The target was an ABM domain-containing protein from a Marinimicrobia bacterium. Its binding site was a largely helical surface with many acidic side chains, and the binder was an antibody Fv.

Target sequence: MSCIVIADFFVKPGGSEEFMEWANNDIFPGTRDYEGNVSIEAYVNQDDENQITFYEEWESRKHHEVYLEFRGTDGTMDYIEKMSENPPNIRYFDK

Starting design: VH: EVKLVESGGGLVKPGGSLKLSCAASGFTISSSTMSWIRQTPEKRLEWVATIPSVGDFTYYPDSVKGRFTISKDNARNTLYLQMSSLRSGDTALYYCTRRDEKKGAMDVWGQGTTVTVSS VL: DVLMTQTPLSLPVSLGDQASISCRSSQSSLYGNVSGPLEWYLQKPGQSPKLLIYKVSNRASGVPDRFSGSGSGTDFTLKISRVEAEDLGVYYCFQLLYRTATFGSGTKLEIK

Modelled complex:
Amino acid sequence: MSCIVIADFFVKPGGSEEFMEWANNDIFPGTRDYEGNVSIEAYVNQDDENQITFYEEWESRKHHEVYLEFRGTDGTMDYIEKMSENPPNIRYFDK
Amino acid sequence: EVKLVESGGGLVKPGGSLKLSCAASGFTISSSTMSWIRQTPEKRLEWVATIPSVGDFTYYPDSVKGRFTISKDNARNTLYLQMSSLRSGDTALYYCTRRDEKKGAMDVWGQGTTVTVSS
Amino acid sequence: DVLMTQTPLSLPVSLGDQASISCRSSQSSLYGNVSGPLEWYLQKPGQSPKLLIYKVSNRASGVPDRFSGSGSGTDFTLKISRVEAEDLGVYYCFQLLYRTATFGSGTKLEIK
């Protein structure tokens, strides 16, 4: 069963443009090439410019969990922490 | 063919300095998380330093923090470990490793270079 | 720093025996909900360590299916269903967790 992943990020004031550019240019190409990724896009919340949401589809939740472990070892999580006010919130849904 | 070759080991007195090199071929170190791992004379493996593929971060255990610096030269495709204030406990065989992007694990190891710290 | 406790330190076996090696981490995985990226390495005499198991239970390329990894949280196990001569050497667990990493002390698998 494919899986929808919604990840909410809470970026420090003034950092959303940089975060979006980093995600789209430096991260998402690798994500789209990762085993099991179907799609990923990022969106800025119209009601809170410091909230960014990744809307992702994966072949399974396990594929995303494996991918996330990889990102935990390549510096991505430290970069997100540097740019963020609060830890991200990740939720998994049926498609 | 992915390959890592360490060099620069040798005999150094306590308090001395030494710089290790790791030449990479078959892949680009700028896109990979790279580490130094050492093996003591007692055959224990110890993590020494990591430079991840994302950001400008470097990571060290407390035992070497402030004394060792990991760095890379993307133009030369070479990883370095600058060691200073060396102690007898730093005597080891030093390995360079690459973490595979998909496995997230150290799938390539060099043959190592020996550092001996002795009076 | 994370402490990895590996047992036993020495594991004498007869060829064909099952072997079981345990690894315990002092710290749980990143984000508090998944096993850390626990890895197992085998170092045969005179060789560099080689990746055996990654992400707790996945065999690296070329690793026979008699090797299996399992565990979660802080407790992990490597099993070898039927030990062969080529399996002899020192086994190390390893965990890279959020800015830190550590190896277990090693388990020497040797003939009785």

Nothing here was made or assayed, and all structures and outcomes were computed. Numbering is sequential along each chain. Binder residues are marked VH or VL, and unmarked residues belong to the target. Each round was compared with the template, the best design up to that point.

Round 1 changed R to N at VL position 99, in CDR-L3, where the arginine formed salt bridges with D78 and E81. Predicted affinity decreased. The variant could not be placed reliably on the target, probably because a short, neutral amide cannot replace a long cation between two carboxylates.

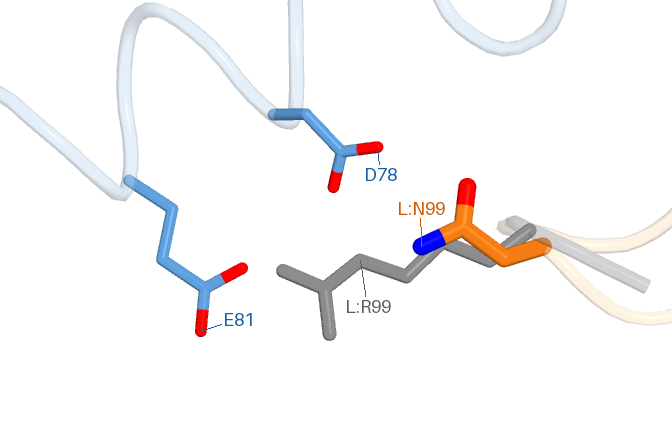
R to N at VL position 99, overlaid on the template pose near D78 and E81, with the old side chain gray, the new one orange and target residues blue. In every panel, a dashed line is a polar contact in that particular model; a bond that most other predictions lack is treated as absent in the text.

Round 2 combined R to L at VH position 99 (CDR-H3) with L to P at VL position 30 and Y to L at VL position 31 (CDR-L1). None of the original residues touched the target consistently. The set was computed to be unfavorable. Its binding mode was uncertain, and the contacts offered no explanation.

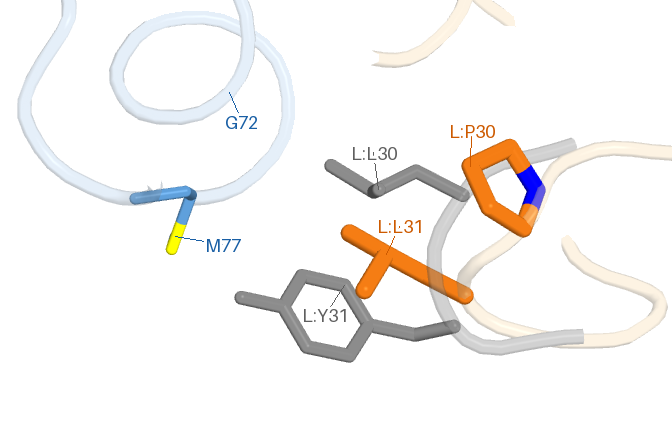
L to P at VL position 30 and Y to L at VL position 31, overlaid on the template pose near G72 and M77.

Round 3 paired S to D at VH position 53 (CDR-H2) with R to H at VH position 99. The serine shared a backbone hydrogen bond with D74, while the arginine had no lasting contact. This variant was predicted to bind worse, and no dependable pose emerged. Charge repulsion from D74 or lost support for CDR-H3 may have contributed.

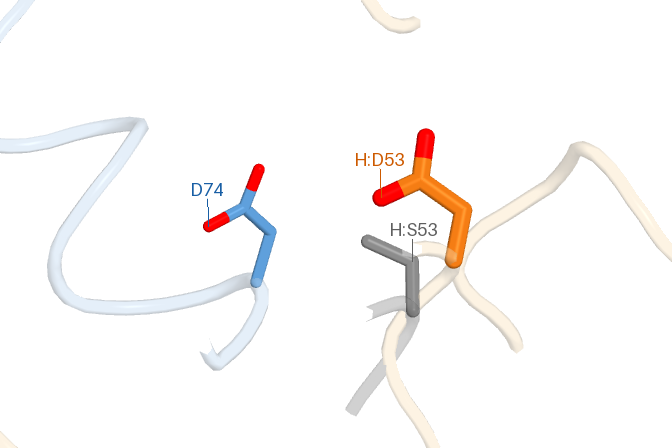
S to D at VH position 53, shown with D74.

Round 4 again changed S to D at VH position 53, beside D74, now with K to G at VL position 55 (CDR-L2) and Y to F at VL position 98 (CDR-L3). The lysine grazed Y34 and V66, and the tyrosine grazed M77, D78 and E81. The combination was predicted to be harmless but no improvement, so the template stayed. VH D53 lay near the like-charged D74, VL G55 had no persistent partner, and VL F98 rested against G72. VH V54 lost its hold on D74, while CDR-L1 reached E65 and E69, so gains may have offset losses.

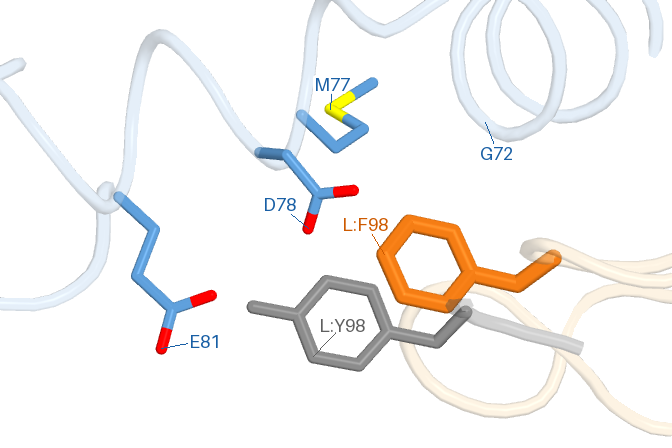
Y to F at VL position 98, shown with G72, M77, D78 and E81.

Round 5 changed V to D at VH position 54. The valine lay against D74, G75 and T76 and hydrogen-bonded to D74 through the backbone. The change was predicted to be harmful, leaving the pose unresolved. A carboxylate here would probably have to shed water next to another acid.

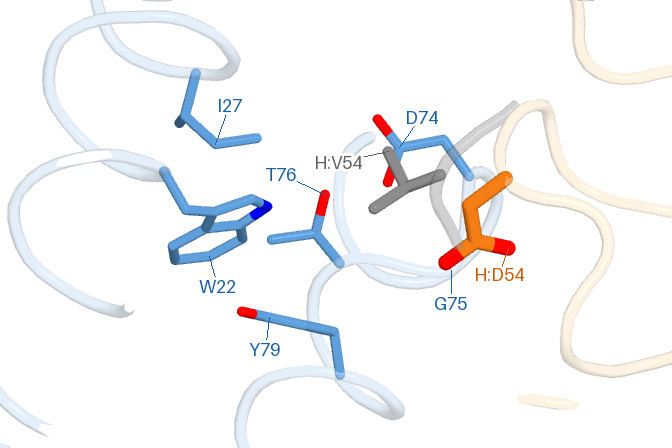
V to D at VH position 54, shown with W22, D74, G75, T76 and Y79.

Round 6 made three VL changes: Y to F at position 31, N to D at position 33 and L to M at position 96. The first two residues had no regular partner, and the leucine touched T73. Predicted affinity increased greatly, and this became the template. VL F31 lay against E65, L68 and E69, with a backbone hydrogen bond to E69, which VL S29 and VL L30 also engaged. VL M96 retained T73, and VL D33 sat near E65 despite their matching charges. Closer engagement of CDR-L1 with this helix probably explained the gain, although no change was isolated.

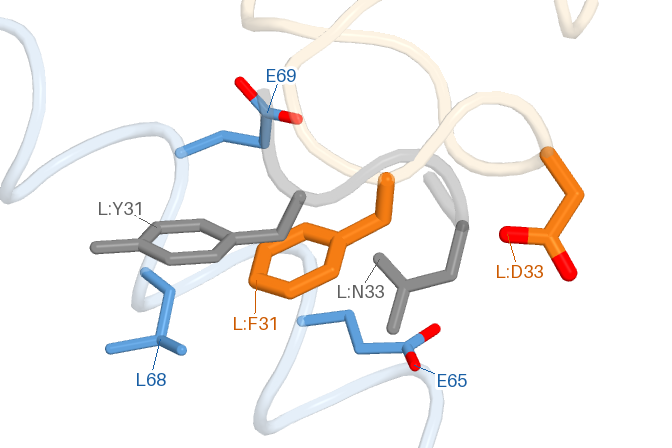
Y to F at VL position 31 and N to D at VL position 33, with the old binder overlaid on the new pose near E65, L68 and E69.

Round 7 changed V to R at VL position 34, where the valine fitted against K62, E65 and V66. The variant was inferior by the score. The arginine only brushed E69, and the contacts of VL L30 with E69 and VL F31 with E65 disappeared. A compact side chain apparently suited this spot better than a long cation, despite the nearby acids.

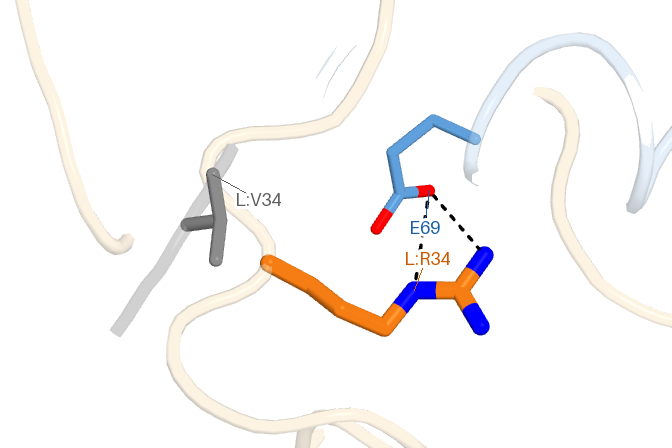
V to R at VL position 34, with the old binder overlaid on the new pose near E69.

Round 8 changed S to R at VH position 53, which in this template made only slight contact with D74. The variant was predicted to bind far better and was carried forward. The arginine formed salt bridges with D26 and D74 and a backbone hydrogen bond with D74, while VH F57 gained contact with K82. Pairing with both acids evidently outweighed the nearby positive charge of R71.

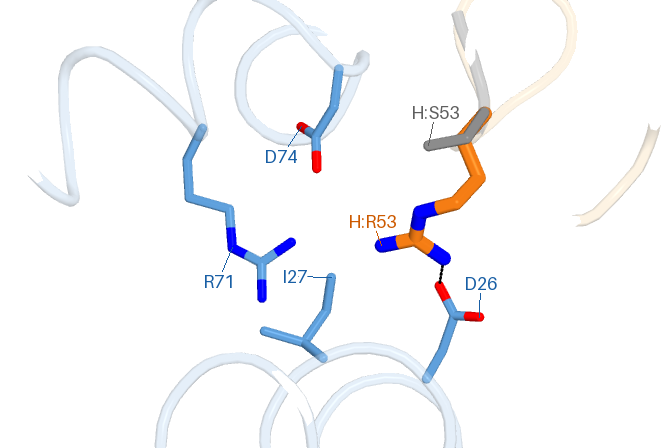
S to R at VH position 53, shown with D26, I27, R71 and D74.

Round 9 combined P to N at VH position 52 with R to F at VH position 53. The proline sat against D74 and G75, and the arginine bridged D26 and D74. The pair was computed to be strongly unfavorable, with no trustworthy pose. Phenylalanine cannot form those salt bridges, and removing the proline may also have loosened CDR-H2.

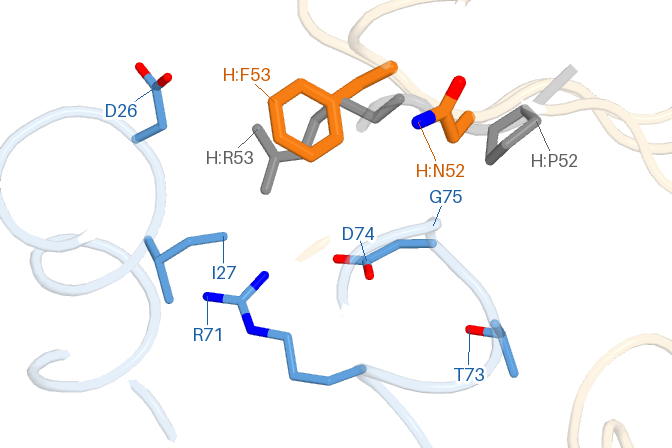
P to N at VH position 52 and R to F at VH position 53, shown with D26, R71, D74 and G75.

Round 10 changed K to G at VH position 102 (CDR-H3) and P to N at VL position 37 (CDR-L1). The lysine formed a salt bridge with the target's D33, and the proline had no stable contact. The variant was superior by the score and replaced the template. VH G102 made no consistent contact, but VL N37 met E69, VL F31 reached M77, and VL D33 gained a backbone hydrogen bond with E65. VL L30 left E69, and VH E101 left F70. A reseated CDR-L1 may have more than repaid the lost salt bridge, though the two changes were not separated.

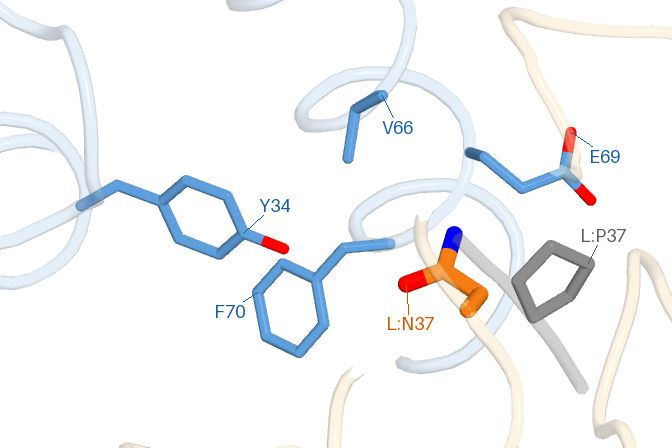
P to N at VL position 37, shown with Y34, V66, E69 and F70.

Round 11 changed G to S at VL position 32 and M to L at VL position 96. The glycine skimmed E65, L68 and E69, and the methionine touched T73. Predicted affinity decreased sharply. VL L96 still met T73, but VL S32 had no regular contact. The backbone bond from VL D33 to E65 was lost, as were the contacts of VH D56 and VH F57 with K82. CDR-L1 may have needed glycine's flexibility, although the leucine could have shared the blame.

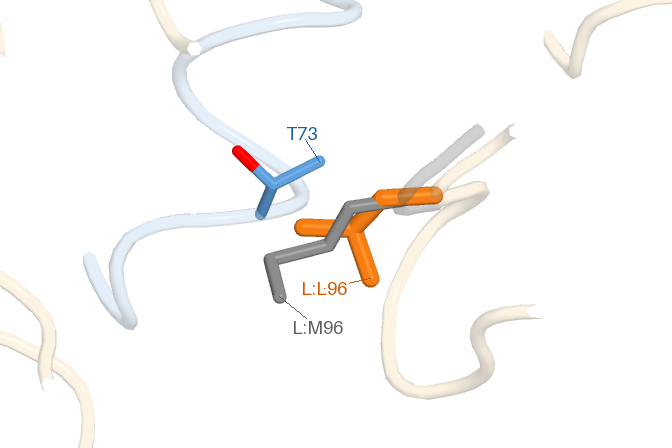
M to L at VL position 96, shown with T73.

Round 12 restored two starting residues, with R to S at VH position 53 and F to Y at VL position 31. The arginine paired with D26 and D74, and the phenylalanine contacted M77. The variant was predicted to bind much worse. The serine scarcely reached D74, the tyrosine lay against L68 and E69 instead of M77, and the K82 contacts and E65 backbone bond vanished. Given round 8, losing the arginine probably accounted for at least part of the decline.

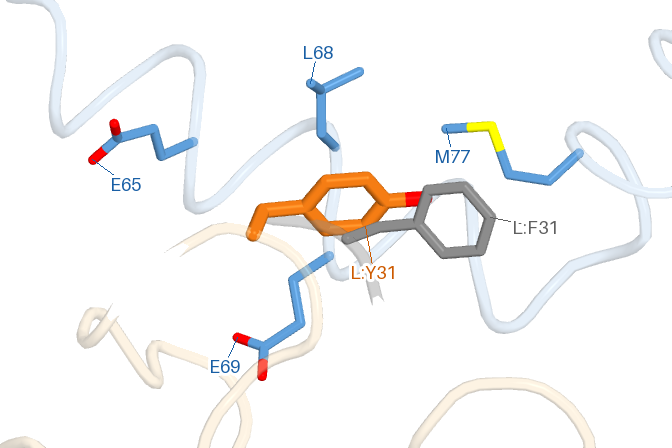
F to Y at VL position 31, shown with E65, L68, E69 and M77.

Round 13 changed G to L at VL position 36, where the glycine lightly touched V66. This was predicted to be harmful. The leucine found no lasting partner, and VL D33 came away from E65, despite new contacts elsewhere with D26, E69 and F70. The added bulk probably shifted CDR-L1.

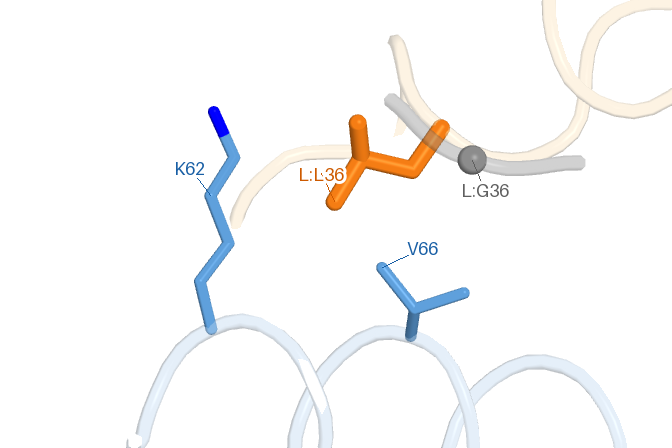
G to L at VL position 36, shown with K62 and V66.

Round 14 paired E to D at VH position 101 (CDR-H3) with G to E at VL position 36. The original glutamate formed a salt bridge with R71 while lying near D74, and the glycine grazed V66. The variant was markedly inferior by the score. VH D101, apparently too short, lost R71 but remained near the negative charge of D74. VL E36 contacted V66 and made a backbone hydrogen bond to E69, yet VL D33 again left E65. Either change could have contributed.

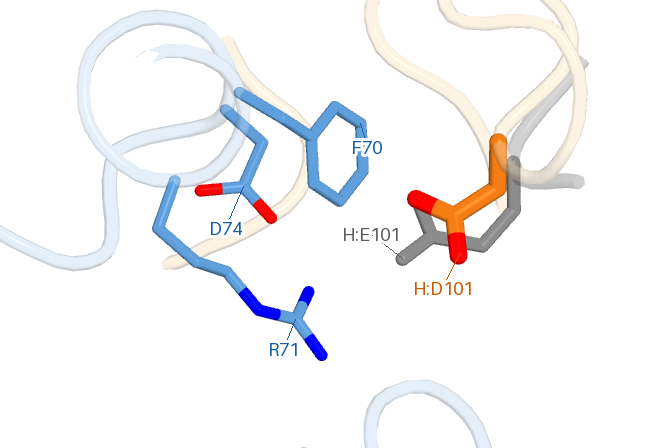
E to D at VH position 101, shown with F70, R71 and D74.

Round 15 changed Y to A at VL position 98. In this template the tyrosine lay against G72, M77 and D78 and hydrogen-bonded to D78. Predicted affinity decreased substantially. The alanine made only glancing contact with G72 and T73, and VH F57, VL F31 and VL D33 lost interactions with K82, M77 and E65, respectively. The ring seemed to steady the interface beyond its own contacts.

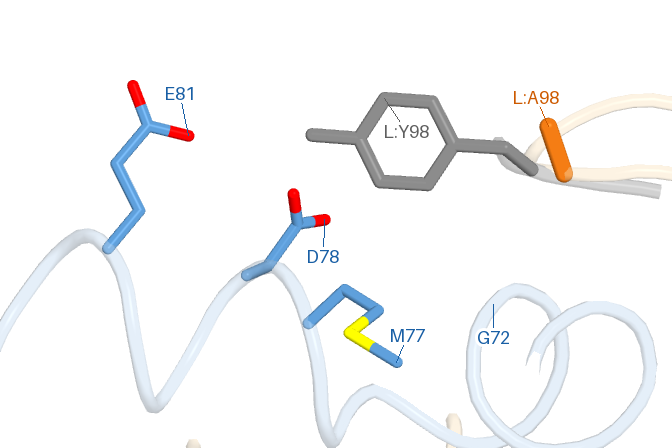
Y to A at VL position 98, shown with G72, M77, D78 and E81.

The best design overall came from round 10. It carried VH R53 and G102 with VL F31, D33, N37 and M96, had a confidently modelled interface, and was predicted to bind far better than the starting design.

Final design: VH: EVKLVESGGGLVKPGGSLKLSCAASGFTISSSTMSWIRQTPEKRLEWVATIPRVGDFTYYPDSVKGRFTISKDNARNTLYLQMSSLRSGDTALYYCTRRDEGKGAMDVWGQGTTVTVSS VL: DVLMTQTPLSLPVSLGDQASISCRSSQSSLFGDVSGNLEWYLQKPGQSPKLLIYKVSNRASGVPDRFSGSGSGTDFTLKISRVEAEDLGVYYCFQMLYRTATFGSGTKLEIK

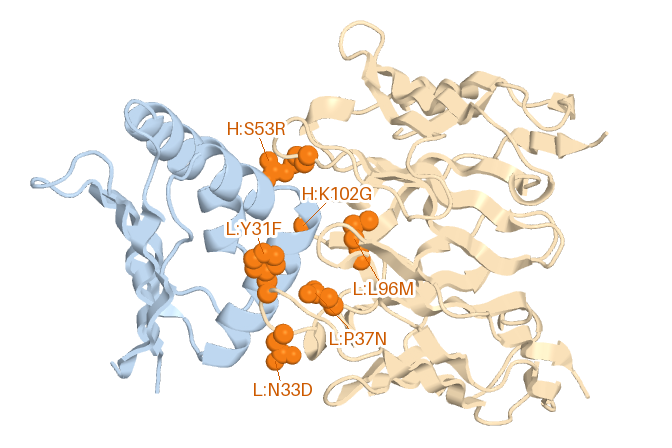
The final complex, with the target pale blue, the binder pale orange and side chains that differ from the start as orange spheres.

Against this target, the predictions favored long, charged side chains placed at specific partners: arginine at VH 53 for D26 and D74, arginine at VL 99 for D78 and E81, and, less certainly, glutamate at VH 101 for R71. They also favored a nonpolar residue at VH 54 against D74 to T76, and an aromatic ring at VL 98 against G72, M77 and D78. VH P52, D56, F57 and Y59 completed the modelled contact from D74 to K82. Along the helix bearing E65 and E69, the preferred CDR-L1 had phenylalanine at VL 31, aspartate at VL 33, asparagine at VL 37 and glycines at VL 32 and 36, though most of these were assessed only in combination. The predictions argued against an acid at VH 54, bulk at VL 36, and cutting back VH R53, VL Y98 or VL R99. Positive charge alone was not enough on this acidic surface, since arginine at VL 34 found no salt bridge and was computed to be less favorable than valine.